Q: The target is the sulfate transporter/antisigma-factor antagonist STAS from Bacillota.

Target sequence, whose residues carry no prefix: MVNRVVPTIKLYDYLIVPIQIELDDTTVEAMQEQILNEIDEKRIKGLIIDVSMVEIIDSYISYTLTETAAMAKMMGCNTVICGIQPTVALTLAQNGG

Starting antibody Fv, numbered sequentially along its heavy (H:) and light (L:) chains: VH: QVQLQQWGAGLLKPSETLSLTCAVYGVSFGWFILYWIRQPPGKGLEWIGEINYSGSTNYNPSLKSRVTISVDTSKNQFSLKLSSVTAADTAVYYCARSGDGYDLLELYAISIWGQGTMVTVSS VL: DIQMTQSPSSLSASVGDRVTITCRASQSTSFLINWYQQKPGKAPKLLIYAADDLESGVPSRFSGSGSGTDFTLTISSLQPEDFATYYCQQIRPFPLTFGQGTKLEIK

This is the structural model for those sequences.
Amino acid sequence: MVNRVVPTIKLYDYLIVPIQIELDDTTVEAMQEQILNEIDEKRIKGLIIDVSMVEIIDSYISYTLTETAAMAKMMGCNTVICGIQPTVALTLAQNGG
Amino acid sequence: QVQLQQWGAGLLKPSETLSLTCAVYGVSFGWFILYWIRQPPGKGLEWIGEINYSGSTNYNPSLKSRVTISVDTSKNQFSLKLSSVTAADTAVYYCARSGDGYDLLELYAISIWGQGTMVTVSS
Amino acid sequence: DIQMTQSPSSLSASVGDRVTITCRASQSTSFLINWYQQKPGKAPKLLIYAADDLESGVPSRFSGSGSGTDFTLTISSLQPEDFATYYCQQIRPFPLTFGQGTKLEIK
Repeated sequence: MVNRVVPTIKLYDYLIVPIQIELDDTTVEAMQEQILNEIDEKRIKGLIIDVSMVEIIDSYISYTLTETAAMAKMMGCNTVICGIQPTVALTLAQNGG
Repeated sequence: QVQLQQWGAGLLKPSETLSLTCAVYGVSFGWFILYWIRQPPGKGLEWIGEINYSGSTNYNPSLKSRVTISVDTSKNQFSLKLSSVTAADTAVYYCARSGDGYDLLELYAISIWGQGTMVTVSS
Repeated sequence: DIQMTQSPSSLSASVGDRVTITCRASQSTSFLINWYQQKPGKAPKLLIYAADDLESGVPSRFSGSGSGTDFTLTISSLQPEDFATYYCQQIRPFPLTFGQGTKLEIK
């Protein structure tokens, strides 16, 4: 039995997954299983992962999302990530102004 | 367009520490990973390690005890330090970065490369 | 570590030829194989990501295929600018590893 750990919204054959809270290693694995099951059961052709509510995602979580996208691709489902906040590495902190 | 330019000392003696810096030019929106990759003369490519936008690192286990990758966000630069070098560390060293696409699988591909720095460790 | 083995190690071909380069992983991988082209004295250039997705700006004569342990890069009609060394790369599991390279030379 797969626990539902993230909200999902089905829009035709797209599945939208808004990431609303910080994920830890356990939660991200459960989310992966939930998403893959929904893709299979609902015949999803497009997966949209919205990260607009999250500022920082660690390397393990990012890699697990990529693995989820690879598995979805094998099911004929392409994955788009959206809502990425810009990483502004070049700030005006140097103020040469 | 994001561009990378790298620099650092190209001639080292055994036991010294290799130090390279890579500057990132251009503003991009998205998840990105910053890489260091090396290529011994006439040989293939070897991943040294990476650092992501959150500061999290992964290193090649064969080098992990000697490698540090860090970022200086105030200068928009990231760096490689490789301690205790030997002749086996002679290679062209590249800094590199993931692309800016919305395709999640493309974010784990190395689409933007620096020009390379030849590092020679004398015997 | 996953070993990525490319075949052939070198290849001679003529302009207009169809060329296929293979890459075999020592363990099963998903679609997380990338392909790079490298010309002498230059940094590698990404061609294909996720086994079969063409990077923006790469000519459509390049294509990728495969899954599991066996992957291919195909150039449907070889052009003069395609003579280079080609590398496959896997990203899962760590460490990231590259194939040993395939040098494509003009016949």

All structures and binding effects here are computed predictions, not measurements.

The first candidate combines H:G30Y and H:Y102R. H:Gly30 grazes Ile84, and H:Tyr102 makes a backbone-to-backbone hydrogen bond with Ile81. What happens to binding?

A: It is predicted to weaken, and no reliable pose emerges. Tyrosine may crowd the space beside Ile84, or arginine may suit the nonpolar Ile81 poorly. The starting design remains the template.

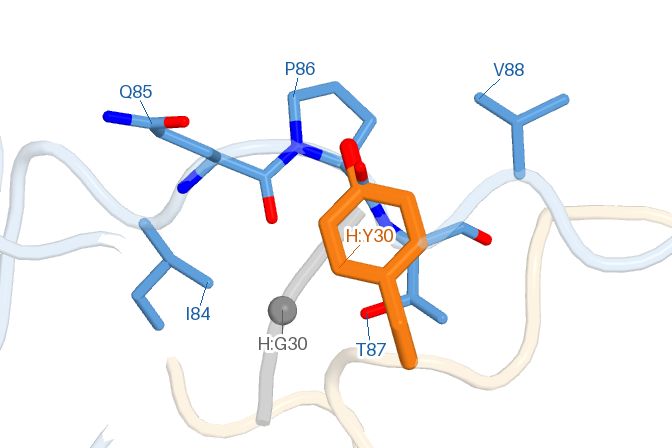
H:G30Y on the template's pose near Ile84 to Val88, with the old side chain gray, the new one orange and target residues blue. Only one of the repeated predictions is pictured each time, with dashes for its possible hydrogen bonds; the discussion ignores those that don't recur across predictions.

Q: L:Phe31 rests against Lys73 and Met74, and L:Asp53 forms a salt bridge with Lys73. Does a candidate with L:F31N and L:D53R bind less well than the template?

A: Yes, less well by prediction, and its placement is uncertain. Arginine probably turns attraction to Lys73 into repulsion, while asparagine offers Met74 little nonpolar surface.

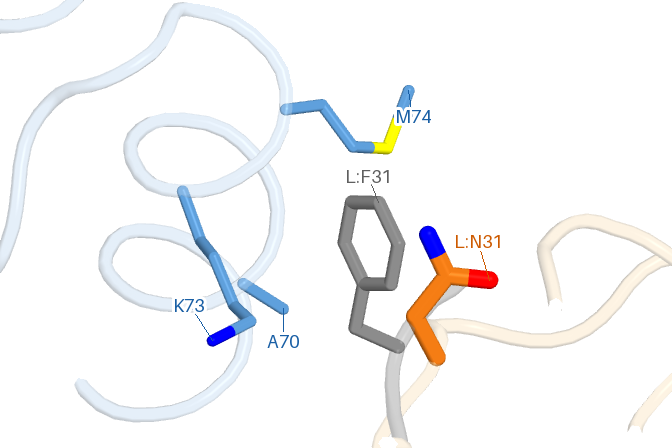
L:F31N on the template's pose beside Ala70, Lys73 and Met74.

Q: How would H:G30V with L:F94Y change engagement? H:Gly30 just brushes Ile84, and L:Phe94 has no lasting target contact.

A: Predicted engagement weakens, with no dependable pose. Replacing the glycine may restrict the loop, but the contacts offer no clear explanation.

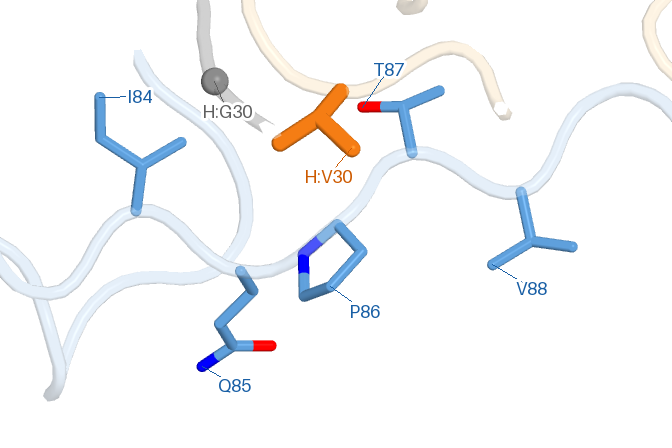
H:G30V on the template's pose near Ile84 to Val88.

Q: H:Trp31 lies against Val51, Ile57, Leu65, Ile81 and Ile84, and L:Ala50 against Lys73. If the template acquires H:W31L and L:A50Y, which way does binding move?

A: Downward, the prediction says, and the pose is unresolved. Tyrosine may be too bulky beside Lys73, though the change at H:31 could also contribute.

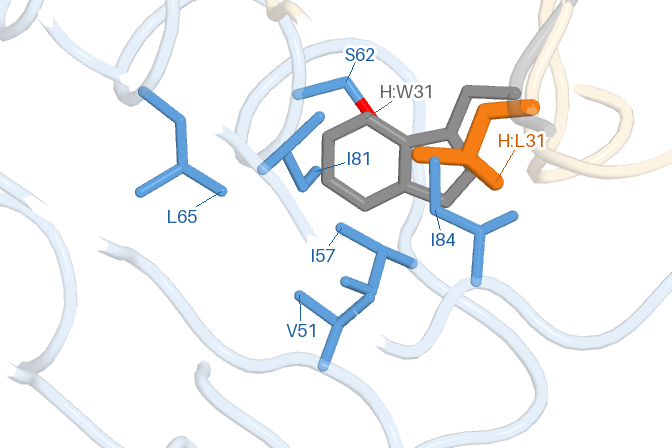
H:W31L on the template's pose among Val51, Ile57, Leu65, Ile81 and Ile84.

Q: What happens with H:E50Y and H:L105I? H:Glu50 makes no consistent contact, while H:Leu105 sits against Ala69, Ala70 and Lys73.

A: Modelled binding gets weaker, without a trustworthy pose. Isoleucine branches closer to the backbone and may fit this helix less well, or the new tyrosine may crowd neighboring loops.

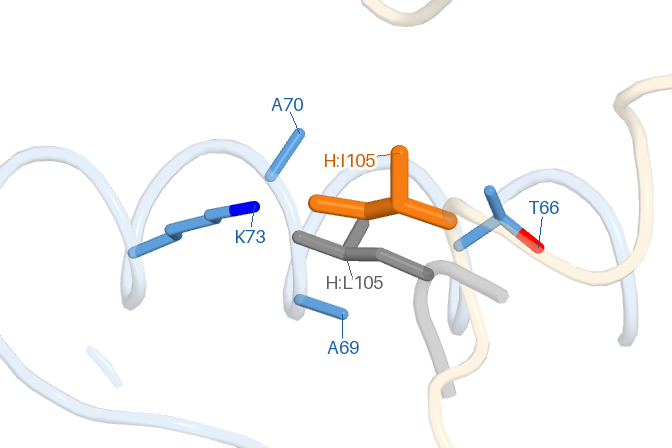
H:L105I beside Thr66, Ala69, Ala70 and Lys73.

Q: H:Ser54 skims Ile56, Ile57 and Asp58, and L:Asp52 pairs with Lys73. Does the H:S54K, L:D52G candidate bind less well?

A: Yes, it is expected to, and it cannot be placed with confidence. Glycine cannot keep the salt bridge, a plausible cost that a lysine near Asp58 apparently does not offset.

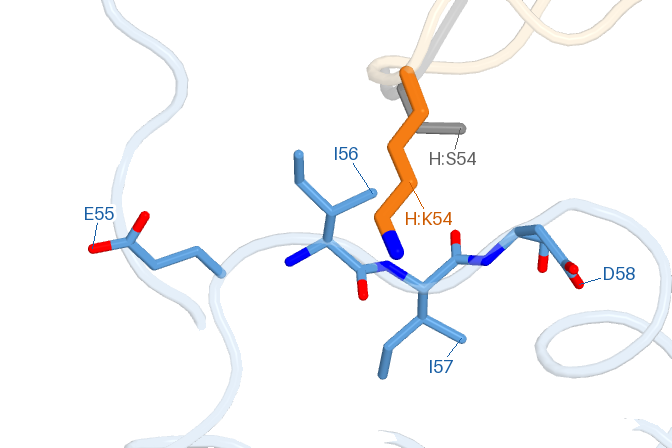
H:S54K on the template's pose near Glu55 to Asp58.

Q: How would H:F29W and L:L32D change engagement? H:Phe29 has no stable contact with the target, and L:Leu32 leans on Ala70.

A: They weaken it in the prediction, leaving the pose in doubt. Aspartate against Ala70 would bury a charge without a partner, and tryptophan might distort the heavy-chain loop.

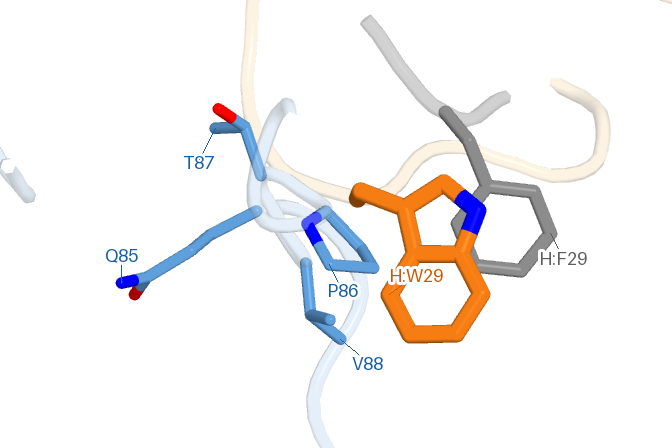
H:F29W on the template's pose near Gln85 to Val88.

Q: H:Tyr102 has its backbone bond to Ile81, while H:Tyr108 touches Ser62 and Thr66 and hydrogen-bonds to the Ser62 backbone. Where would H:Y102D with H:Y108F move binding?

A: Most likely downward, with no convincing pose predicted. Phenylalanine lacks the hydroxyl that probably bonds to Ser62, and aspartate brings charge near the nonpolar Ile81.

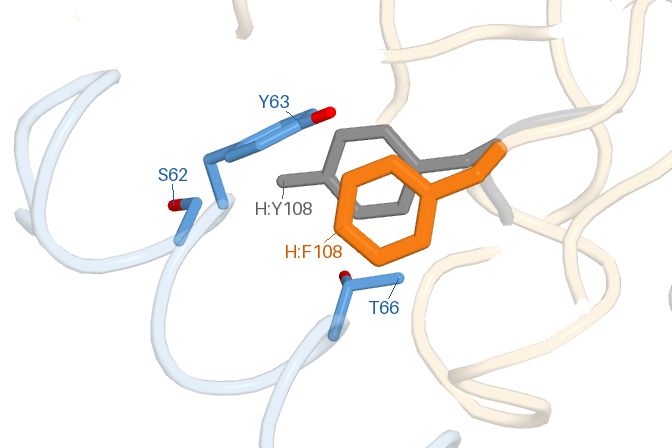
H:Y108F on the template's pose beside Ser62, Tyr63 and Thr66.

Q: What happens with H:L105D and L:I91F? H:Leu105 covers Ala69, Ala70 and Lys73, and L:Ile91 has no regular target contact.

A: Computed binding falls, and the pose is unreliable. Even with Lys73 nearby, aspartate is probably a poor cover for alanines. The added bulk at L:91 may matter too.

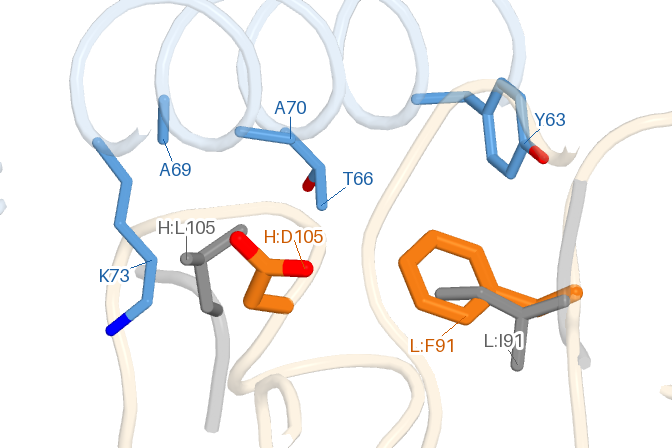
H:L105D and L:I91F on the template's pose near Tyr63, Thr66, Ala69, Ala70 and Lys73.

Q: H:Trp31 spans the nonpolar patch that includes Ile57, Ile81 and Ile84, while L:Phe94 has no lasting contact. Does a candidate with H:W31I and L:F94P bind less well?

A: No, it is predicted to bind far better and becomes the template. The pose shifts, with H:Ile31 against Ile84 and L:Pro94 against Tyr63. H:Glu50 gains a hydrogen bond to Tyr63, H:Tyr53 reaches Ile84 and H:Asn58 packs against Ser59, while L:Ala50 loses its packing with Lys73. Shedding the large rings may let the loops settle more closely, although neither mutation can be credited alone.

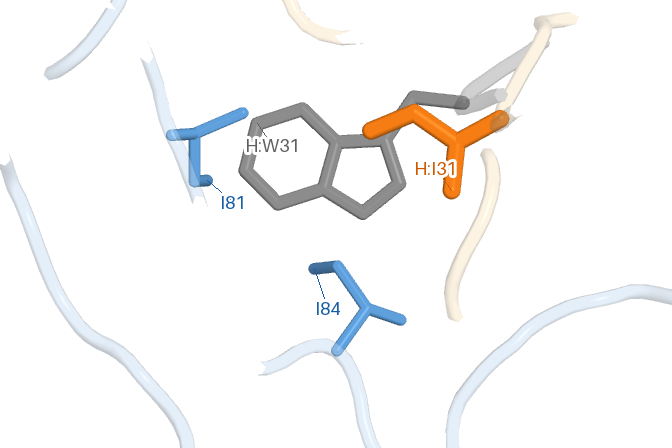
H:W31I beside Ile81 and Ile84, with the old binder laid onto the new pose.

Q: In this template, H:Gly26 grazes Gln94, and H:Gly55 grazes Val88 and Leu90. How would H:G26R and H:G55D change engagement?

A: They weaken predicted engagement, so neither is kept. Neither new residue holds a target contact, although H:Glu50 gains packing with Tyr63. The glycines may allow turns that other residues make less easily.

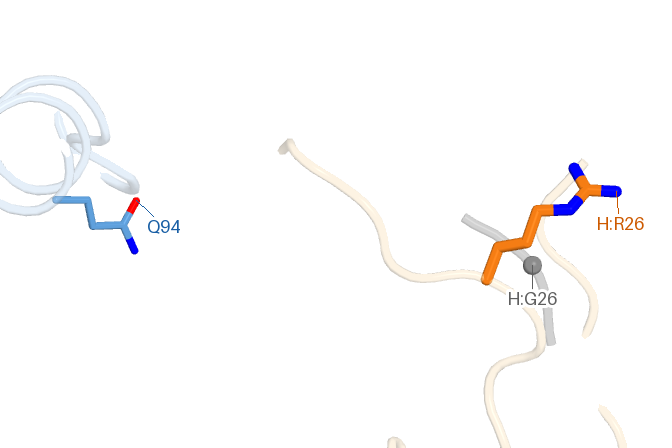
H:G26R near Gln94.

Q: H:Asn52 hydrogen-bonds to the Ile57 backbone, and L:Phe31 now rests on Met74. Which direction would binding take with H:N52L and L:F31V?

A: Sharply downward, by prediction, so the template stands. L:Val31 touches Ala70 and Met74, but H:Leu52 has no steady partner. The pose shifts, adding contacts at Thr79 and Val80 but separating H:Glu50's hydrogen bond from Tyr63, H:Tyr53 from Ile57 and H:Phe32 from Leu92. Leucine's side chain cannot hydrogen-bond, which may release an anchor.

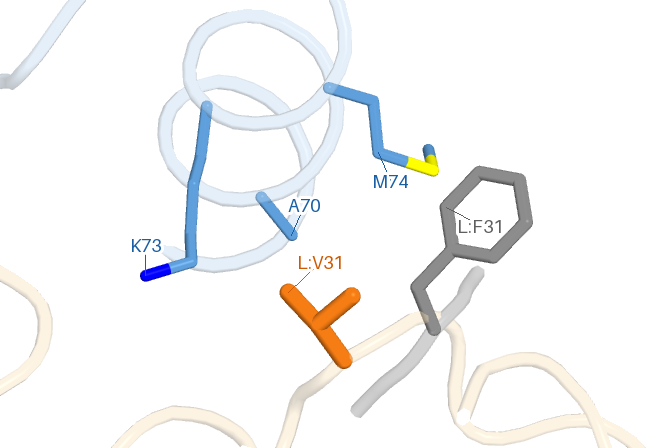
L:F31V beside Ala70, Lys73 and Met74.

Q: What happens with H:I31K and H:Y102F? H:Ile31 meets Ile84, and H:Tyr102 both packs against Ile81 and bonds to its backbone.

A: Predicted binding gets much weaker, and no credible pose remains. A charge beside Ile84 is a likely cause. Phenylalanine could keep the backbone bond, but the lost hydroxyl may still matter.

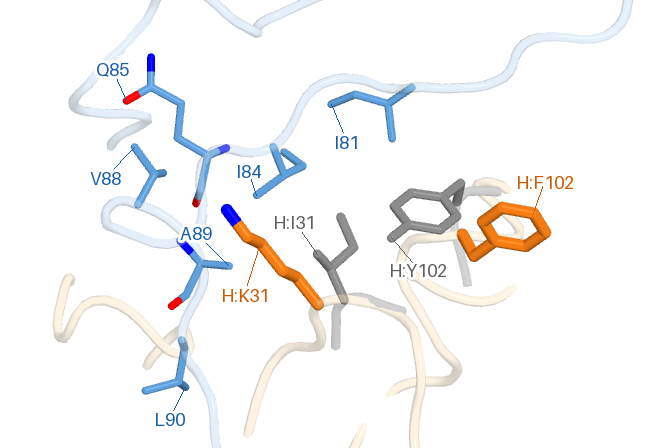
H:Y102F and H:I31K on the template's pose near Ile81, Ile84, Val88 and Leu90.

Q: L:Ser30 touches and hydrogen-bonds to Glu67, and L:Phe31 lies on Met74. Does the L:S30I, L:F31V candidate bind less well?

A: No, it binds better in the prediction and becomes the template. L:Ile30 trades the hydrogen bond for packing across Glu67, Ala70, Met71 and Met74, while L:Val31 covers Ala70 and Met74. H:Phe32 gains Leu90, and L:Leu32 loses Thr66. Branched nonpolar side chains seem to suit this methionine-rich helix face. With L:F31V tolerated here, H:N52L looks the likelier cause of the earlier drop.

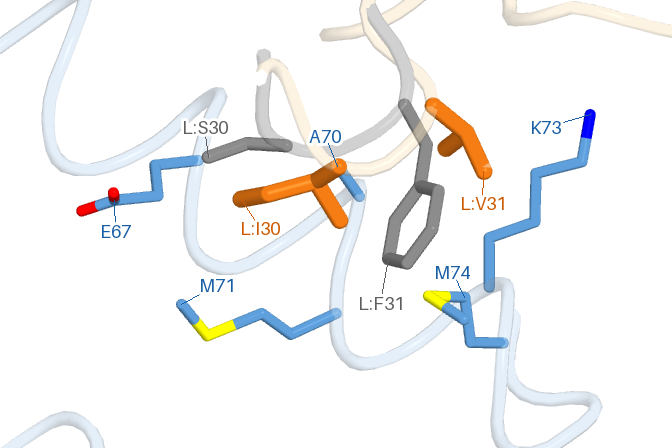
L:S30I and L:F31V beside Glu67, Ala70, Met71, Lys73 and Met74.

Q: How would H:S28T and L:P93R change engagement? H:Ser28 only brushes Gln94, and L:Pro93 has no consistent contact.

A: They strengthen modelled engagement, and both join the template. L:Arg93 forms a salt bridge with Glu67, L:Leu32 regains Thr66, and H:Thr28 just skims Leu92 and Gln94. The charge pairing is the more plausible contributor, though it is not tested alone.

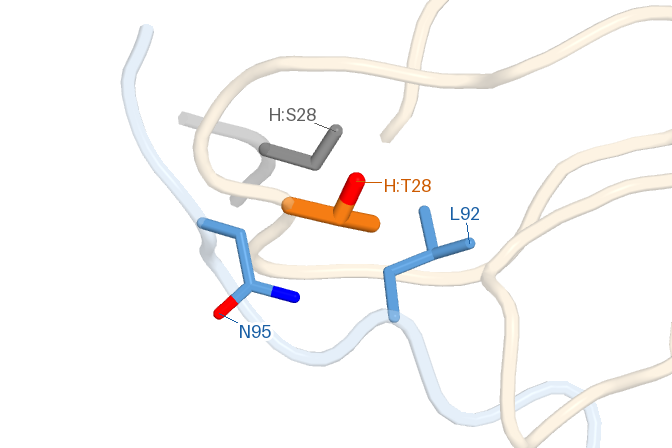
H:S28T near Leu92 and Asn95.

Q: H:Asn52 bonds to the Ile57 backbone, and L:Arg92 forms a salt bridge with Glu67. If the template acquires H:N52Q and L:R92L, where does binding go?

A: Probably nowhere; the prediction is roughly flat, and the template is retained. In a shifted pose, H:Gln52 touches Asp58 and Ser59 and hydrogen-bonds to Ser62, while L:Leu92 packs against Glu67. H:Thr28 gains a backbone bond with Thr87, and H:Phe29 meets Ile84 and Gln85. However, H:Tyr53 loses Ile57 and its bond to Ser62, and H:Val24 loses Leu92. Gains and losses appear to cancel.

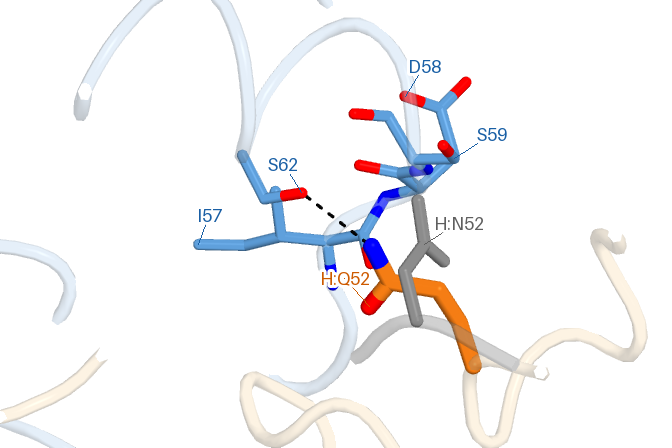
H:N52Q near Ile57, Asp58, Ser59 and Ser62, with the old binder laid onto the new pose.

Q: What happens with L:I30M and L:P94Y? L:Ile30 covers Glu67, Ala70, Met71 and Met74, and L:Pro94 sits against Tyr63.

A: Predicted binding gets far weaker, so both are dropped. L:Met30 keeps the same partners, but L:Tyr94 makes no stable contact. The pose moves, and H:Glu50 loses Tyr63 while H:Val24 loses Leu92. This points toward L:94, where a compact proline probably fits Tyr63 better than an aromatic ring does.

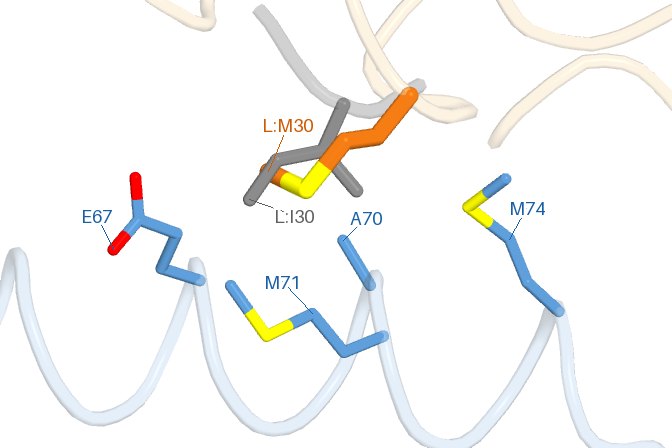
L:I30M beside Glu67, Ala70, Met71 and Met74.

Q: Which design is best overall?

A: The template carrying H:S28T, H:W31I, L:S30I, L:F31V, L:P93R and L:F94P. It has a confidently modelled interface and is predicted to bind far better than the start.

Its sequence: VH: QVQLQQWGAGLLKPSETLSLTCAVYGVTFGIFILYWIRQPPGKGLEWIGEINYSGSTNYNPSLKSRVTISVDTSKNQFSLKLSSVTAADTAVYYCARSGDGYDLLELYAISIWGQGTMVTVSS VL: DIQMTQSPSSLSASVGDRVTITCRASQSTIVLINWYQQKPGKAPKLLIYAADDLESGVPSRFSGSGSGTDFTLTISSLQPEDFATYYCQQIRRPPLTFGQGTKLEIK

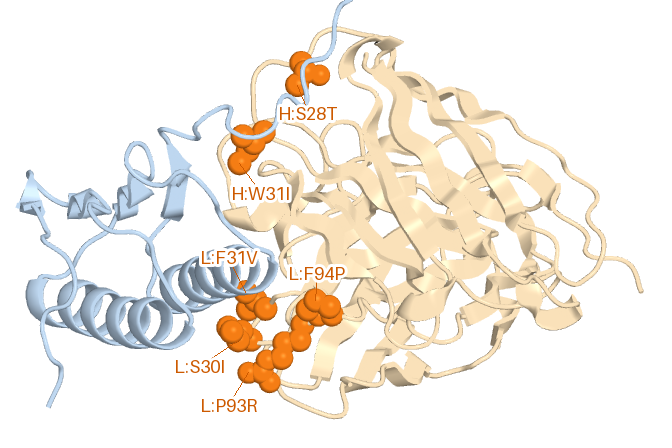
The final complex, with the target pale blue, the binder pale orange and side chains that differ from the start as orange spheres.

Q: What does this target want from a binder?

A: The predictions favor nonpolar cover for its helix from Leu65 to Met74, supplied by H:Leu104, H:Leu105, L:Ile30, L:Val31 and L:Leu32. They favor opposite charges alongside, with L:Asp52 and L:Asp53 at Lys73, and L:Arg93 and the apparently more replaceable L:Arg92 at Glu67.

Around Tyr63, they favor compact L:Pro94 and a hydrogen bond from H:Glu50. Ile57 to Ser62 suits hydrogen-bonding side chains, including H:Asn52, H:Tyr53, H:Ser54 and H:Tyr108. H:Ile31 covers Ile84, and H:Tyr102 pairs its backbone with Ile81.

The predictions disfavor charges against nonpolar patches, removing the acids near Lys73, leucine at H:52, tyrosine at L:94 and replacing the glycines at H:26, H:30 and H:55. Because every candidate pairs its mutations, each of these preferences is an inference.